User: The binder covers a patch of strands and flanking loops on a YdhG-like domain-containing protein from Hydrogenoanaerobacterium saccharovorans. It is a helical minibinder of 75 residues.

Target: MITNPKEELRAYSEIDGEKGESMANNKLVDEYINSKESPQRDWLLLFIDYMRTNYPQIEETISYQMPTYILEKGKNRNYIAFGTPNTHFTLHTMDFDYIQKFHEQYPSSGKGKGCVNVDYSDGDMHKELLHSIDEIIKRHFNRQ

Starting binder: MSLKELIQEAIDKIEEALELIQEAISIQKEIIKEIAKSIPDKKLVYYQEKKFDDIEDELIILGFMLEHIKDILEE

The two are predicted to dock like this:
Amino acid sequence: MITNPKEELRAYSEIDGEKGESMANNKLVDEYINSKESPQRDWLLLFIDYMRTNYPQIEETISYQMPTYILEKGKNRNYIAFGTPNTHFTLHTMDFDYIQKFHEQYPSSGKGKGCVNVDYSDGDMHKELLHSIDEIIKRHFNRQ
Amino acid sequence: MSLKELIQEAIDKIEEALELIQEAISIQKEIIKEIAKSIPDKKLVYYQEKKFDDIEDELIILGFMLEHIKDILEE
């Protein structure tokens, strides 16, 4: 049975002390999106809108010049970040076990320990990356 | 120098390397625009671009991993 990560995140956000408050959209992320052209901007809009709609309680920032969503700081540090190099879209996370499984299922996604790559021509992979976001968030907050 | 300070120095160097690789990527893009007019092999151009992008990805991964190690050591 698949658990809804958005519902689980709400429960955990009460523990993290930012209860009932939606994080403001980060203007630097909007500027980053606007600095890109197709196909990079199209992919960023899809995934950033998904994060803003489904996980408004997660802090949105810029790290390493990428839109970054902070799941936790400190010794259990984790995040989801979206990169748009010239040839592929990249999803970064500290969930190295999830990334390894993704590479095993989709060998074309590269070999990076903390990221998966999807060629911009492969729009069918949008669903797989959205599912990955949900799973990474679920795995992080259910690790207890 | 403390271990925390050494890790921070490594992070700073990774960030400097990222700036340099991004400058190189920008220059490569201008070169490709000029030679694409004369060179028909689009696969060679794509493979060069991807190699630069893959290097940038690896530097980012190293940066995040060093940040994680630093956080662990502050415990």
């Amino acid at each position: 049975m698949i658990t809804n990560p958005k519902e689980e995140l709400r429960a955990y956000s009460e523990i993290d002390g930012e209860k009932g408050e939606s994080m403001a959209n980060n203007k630097l992320v909007d500027e980053y999106i606007n600095s890109k052209e197709s196909p990079q901007r199209d992919w960023l809009l899809l995934f950033i809108d998904y994060m803003r709609t489904n996980y408004p309680q997660i802090e949105e920032t810029i790290s390493y010049q990428m839109p970054t969503y902070i799941l936790e700081k400190g010794k259990n540090r984790n995040y989801i970040a979206f990169g748009t190099p010239n040839t592929h879209f990249t999803l970064h996370t500290m969930d190295f076990d999830y990334i390894q499984k993704f590479h095993e299922q989709y060998p074309s996604s590269g070999k990076g320990k903390g990221c998966v790559n999807v060629d911009y021509s492969d729009g069918d992979m949008h669903k797989e990356l959205l599912h990955s976001i949900d799973e990474i968030i679920k795995r992080h907050f259910n690790r207890q | 120098m403390s271990l925390k300070e050494l890790i921070q120095e490594a992070i700073d160097k990774i960030e400097e390397a990222l700036e340099l690789i991004q400058e190189a990527i920008s220059i490569q893009k201008e070169i490709i625009k000029e030679i694409a007019k004369s060179i028909p092999d689009k696969k060679l151009v794509y493979y060069q671009e991807k190699k630069f992008d893959d290097i940038e990805d690896e530097l980012i991964i190293l940066g995040f991993m060093l940040e994680h190690i630093k956080d662990i050591l502050e415990e």

What holds them together?

Reply: The binder's second helix runs from a polar target loop, Pro85 to His88, past target Tyr64 and Tyr79 toward Arg77. Its first helix also reaches that loop and Tyr64. All structures and effects of changes here are inferred from computed predictions, not measured.

User: Does the binder gain or lose affinity with Y46F, E49D, D57A and F64M?

Reply: It is predicted to lose affinity, and no reliable pose emerges. Binder Tyr46 and Asp57 give up the groups that hydrogen-bond to target Asp119 and His88, which may matter, but the changes can't be separated.

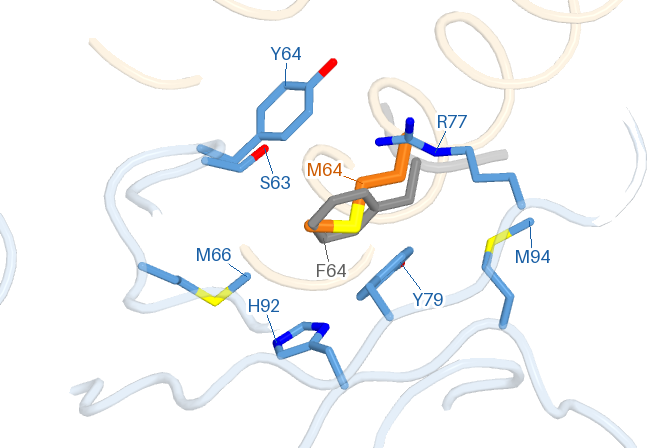
F64M near target Tyr64, Met66 and Tyr79, with the old side chain gray, the new one orange and target residues blue. Here and below, any dashes link polar atoms that lie close in one sampled model; a bond that most other predictions lack is treated as absent in the text.

User: How do E15K and F64Q alter recognition of the target?

Reply: Predicted recognition improves, making this the working design. Binder Lys15 lies against target Tyr64, which Glu15 only grazed. Binder Gln64 gives up phenylalanine's contact with target Ser63 and Met66, keeps both tyrosines and hydrogen-bonds to Arg77. Either change could be responsible.

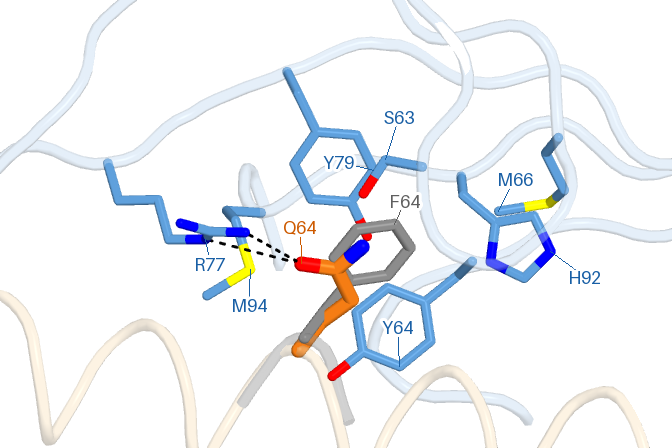
F64Q among target Tyr64, Arg77 and Tyr79.

User: Would I60E with E67I be worth keeping?

Reply: No, predicted binding declines sharply, with no dependable pose. A charge replaces binder Ile60 against target Met66 and His92, where burial is probably costly, and isoleucine can't make binder Glu67's hydrogen bond to target Tyr64.

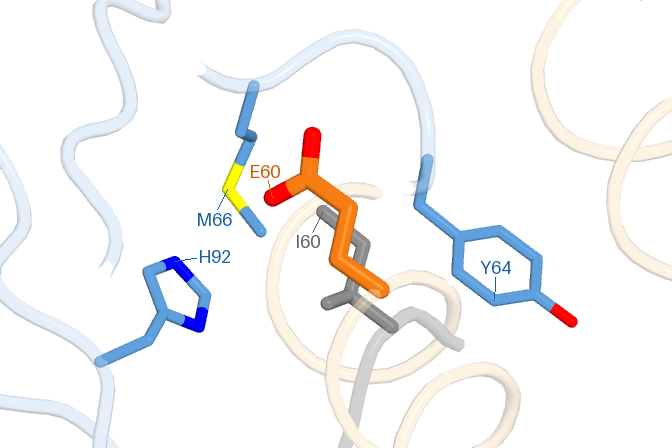
I60E beside target Tyr64, Met66 and His92.

User: Do K50R, Q64K and D71E hurt or help?

Reply: They hurt badly in the prediction. Binder Arg50 gains a salt bridge to target Asp119, and binder Glu71 keeps the one to Arg77. But binder Lys64 puts a positive charge near Arg77, where glutamine made a hydrogen bond, so repulsion is a plausible cause.

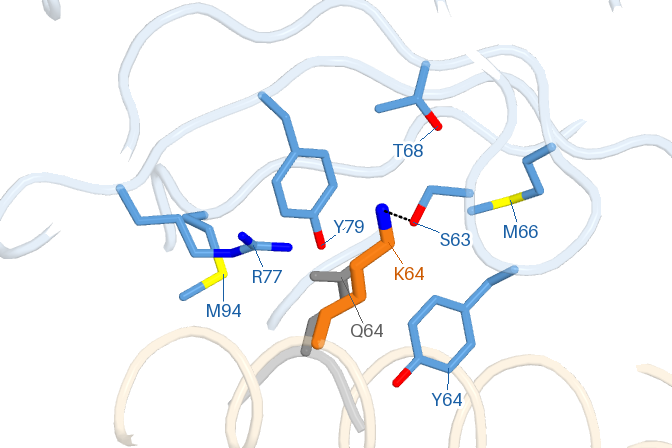
Q64K near target Ser63, Arg77 and Tyr79.

User: Does affinity rise or fall with Q22E, I25T, E56G and Q64L?

Reply: Predicted affinity rises, and this becomes the working design. Binder Leu64 trades the bond to target Arg77 for contact with His92, still touching both tyrosines. Binder Glu22 keeps the hydrogen bond to target Gln65, while Thr25 and Gly56 contribute little contact. Added nonpolar packing may help, though nothing isolates it.

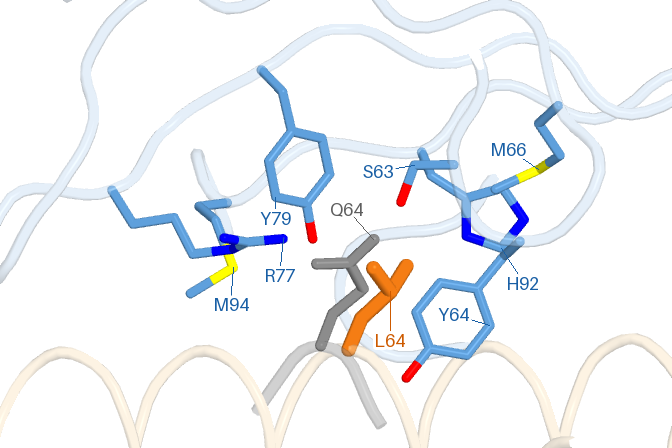
Q64L among target Tyr64, Tyr79 and His92.

User: What do K15M, E22A, D53M and E67Y do to recognition?

Reply: It is predicted to worsen greatly, leaving no trustworthy pose. Binder Asp53 hydrogen-bonds to the backbone of target Asn86 and Thr87, a job methionine can't do. The binder's glutamates that bond to target Gln65 and Tyr64 also go, so blame is uncertain.

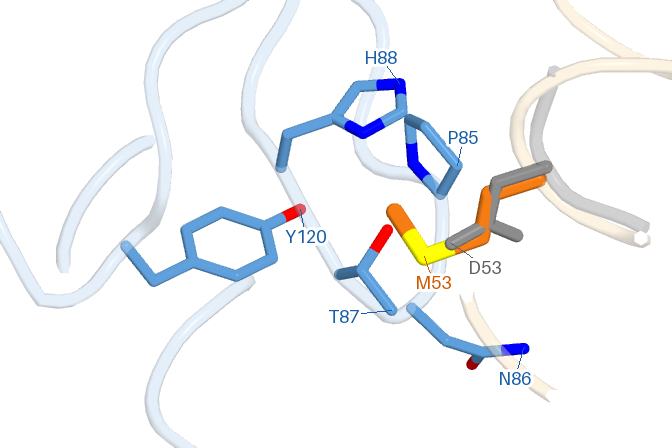
D53M by target Pro85, Asn86 and Thr87, with the variant laid onto the earlier design's pose.

User: Are L18I and D57S worth adopting?

Reply: No, modelled binding drops steeply. Binder Ile18 touches target Tyr64 as leucine did, but the short Ser57 loses aspartate's hydrogen bond to target His88. Binder Lys50 and Leu64 also lose packing with target His88 and His92, respectively, so the cost may be spread out.

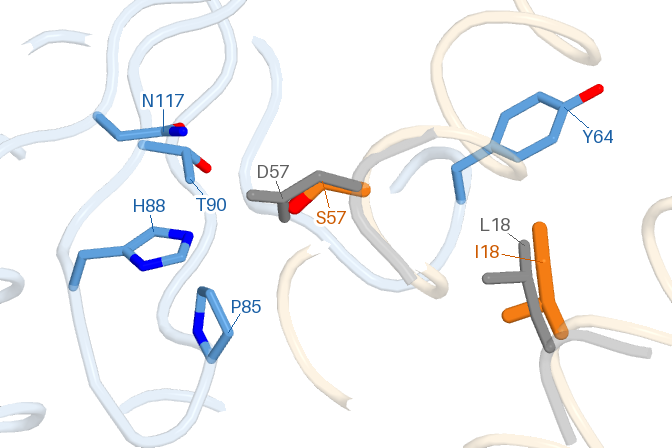
D57S and L18I with target Tyr64, His88 and Thr90.

User: Do K50R and L64Q help or hurt?

Reply: They are predicted to hurt. Binder Arg50 loses lysine's hydrogen bond to target His88 and its contact with Thr87. Binder Gln64 exchanges target His92 for the Arg77 bond. Either could account for the decline.

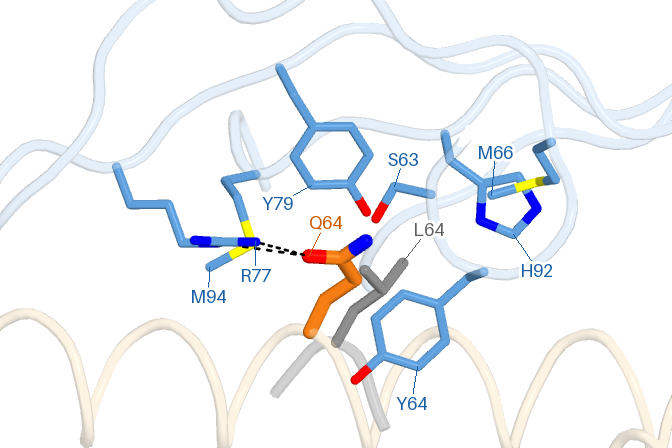
L64Q near target Arg77, Tyr79 and His92.

User: Is affinity gained or lost with T25K, K50L, I61R and G63N?

Reply: Much is lost in the prediction, and no convincing pose remains. Binder Leu50 can't hydrogen-bond to target His88, and Arg61 brings bulk and charge where isoleucine met target Gly112 and Cys115. Asparagine may also crowd the backbone bond from binder Gly63 to target Tyr64.

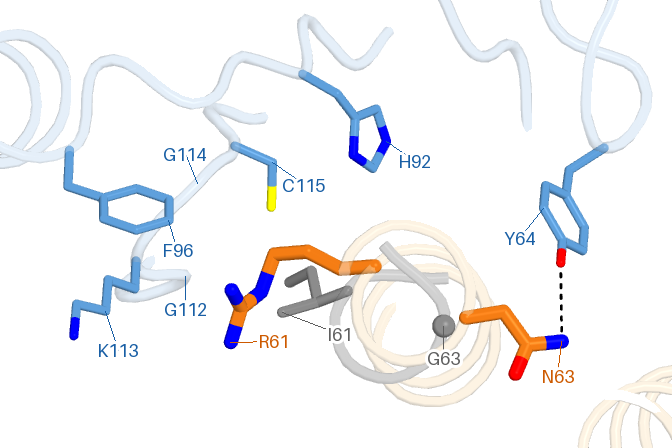
I61R and G63N near target Tyr64, Gly112 and Cys115.

User: How does recognition respond to I11V, K50R and G63A?

Reply: Predicted recognition worsens markedly. Binder residue 11 still just brushes target Tyr64, and Arg50 keeps lysine's contacts. Binder Ala63 touches Tyr64 but loses glycine's backbone hydrogen bond, suggesting that even a methyl group is too much there.

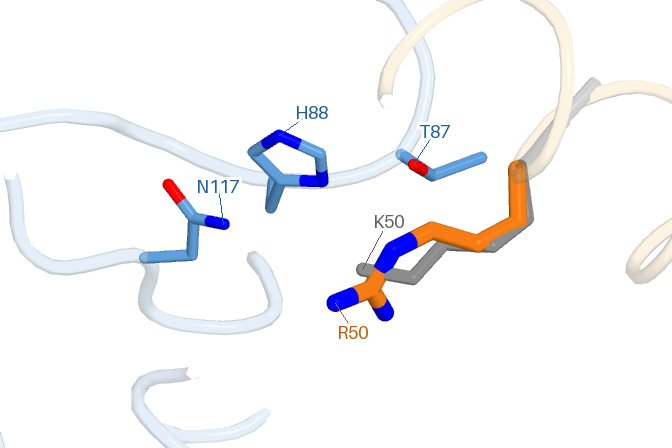
K50R beside target Thr87 and His88.

User: Would I11L, E49K and H68F be worth keeping?

Reply: No, computed binding falls heavily, without a credible pose. Binder residues 11 and 49 had only glancing contacts, and His68 rested against target Met94. Phenylalanine might fit poorly, but the contacts don't explain the loss.

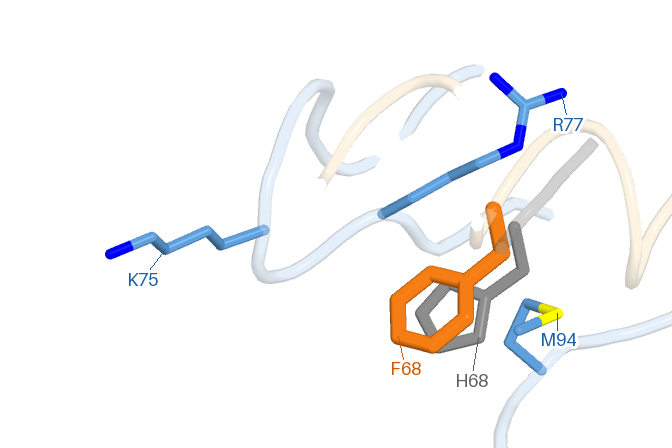
H68F near target Lys75, Arg77 and Met94.

User: Do D54E, I61T and L64Q hurt or help?

Reply: They are predicted to help, giving a new working design. Binder Thr61 meets target Phe96 instead of Gly112 and Cys115, binder Asp57 picks up Cys115, and Gln64 regains the bond to target Arg77. Binder Glu54 stays peripheral. Since L64Q also appeared in a losing variant, its value may depend on its neighbours.

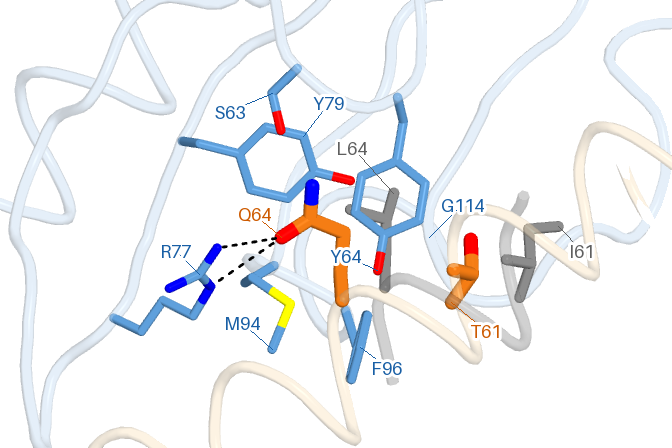
L64Q and I61T with target Tyr64, Arg77, Tyr79 and Phe96.

User: Do L18I, K50R and D57S gain or lose affinity?

Reply: Neither; predicted affinity is about unchanged. Binder Ile18 keeps target Tyr64. Binder residues 50 and 57 both lose their bonds to target His88, but Arg50 reaches the Ser108 backbone and forms a salt bridge with Asp119. That may offset the loss, since L18I and D57S fared badly in an earlier background.

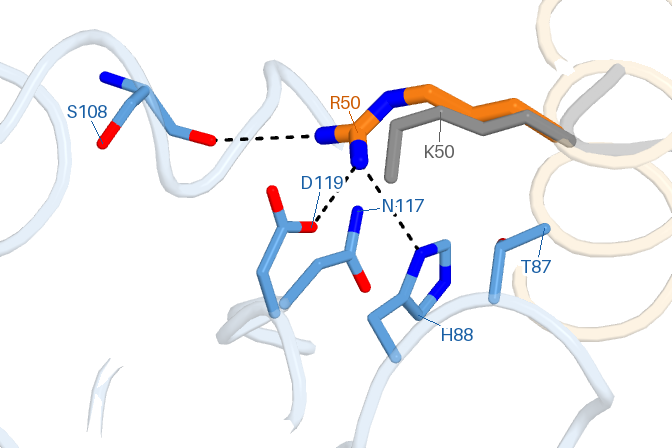
K50R among target His88, Ser108 and Asp119.

User: How do T25V, Y46A, D53E and D71G affect recognition?

Reply: It is expected to worsen severely. Binder Glu53 preserves the loop bonds and Val25 remains marginal. However, binder Ala46 loses target Thr87, and Gly71 loses both the Arg77 salt bridge and the Gly74 backbone bond. Binder Lys29 and Lys50 lose hydrogen bonds too, so both ends of the interface probably loosen.

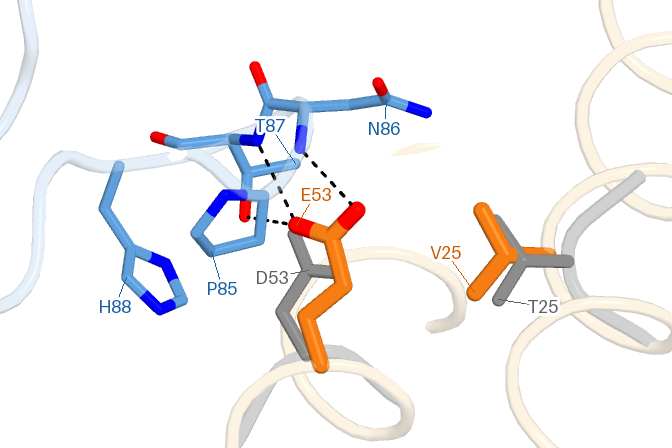
D53E and T25V by target Asn86 and Thr87, with the old binder laid onto the new pose.

User: Should D57L, T61W and E75W be kept?

Reply: No, predicted binding declines. Binder Trp61 adds target Lys113 to its Phe96 contact, and Trp75 finds no steady partner. Binder Leu57 touches target Thr90, but neither it nor Lys50 bonds to His88. The added bulk apparently doesn't repay those bonds.

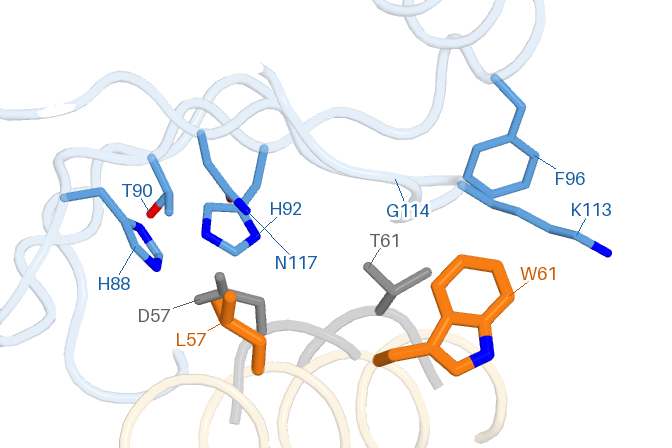
D57L and T61W near target His88, Thr90, Phe96 and Lys113.

User: Do L18I and I32V help or hurt?

Reply: Neither, by prediction, so the working design stays. Binder Ile18 preserves contact with target Tyr64, and residue 32 has no steady target contact either way.

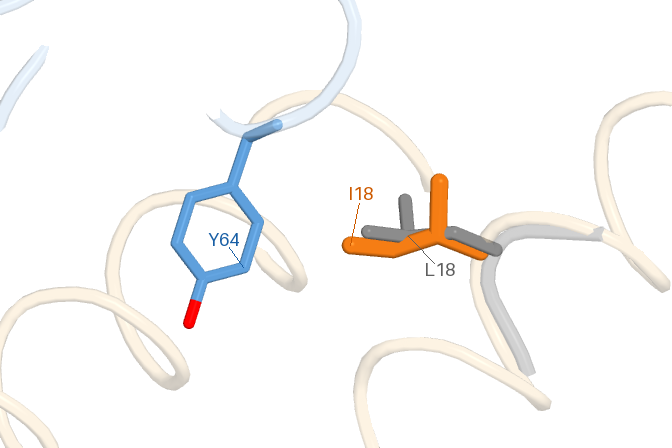
L18I against target Tyr64.

User: Which design is best overall, and what does this target want?

Reply: The best carries E15K, Q22E, I25T, D54E, E56G, I61T and F64Q. It is predicted to bind far better than the start, with a confidently modelled interface.

Final binder: MSLKELIQEAIDKIKEALELIEEATSIQKEIIKEIAKSIPDKKLVYYQEKKFDEIGDELITLGQMLEHIKDILEE

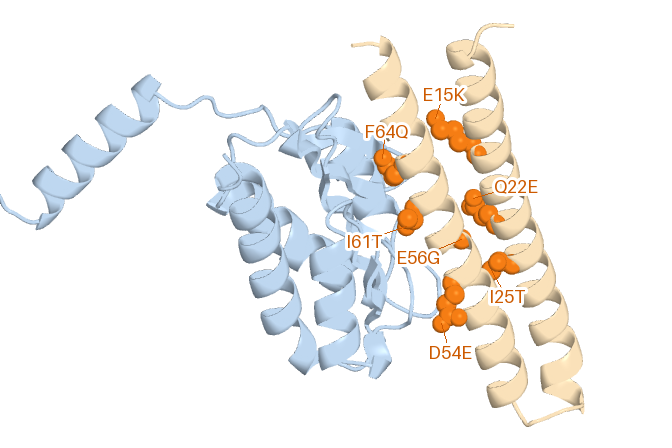
The final complex, with the target pale blue, the binder pale orange and side chains that differ from the start as orange spheres.

The predictions favor nonpolar packing between polar anchors, though grouped changes leave individual roles uncertain. Around target Tyr64, they favor binder Lys15, leucine or isoleucine at 18, Ile60, a compact Gly63 and a hydrogen-bonding Glu67. Binder position 64 suits uncharged glutamine or leucine, and Thr61 suits target Phe96.

At one end, binder Asp53 grips the backbone of target Asn86 and Thr87, Tyr46 covers Thr87, and Lys50 and Asp57 bond to His88. At the other, binder Asp71 pairs with target Arg77, alongside binder His68.

The predictions argue against charge at binder position 60, positive charge at 64, anything larger than glycine at 63, bulk at 61, and removing polar anchors without replacing their bonds.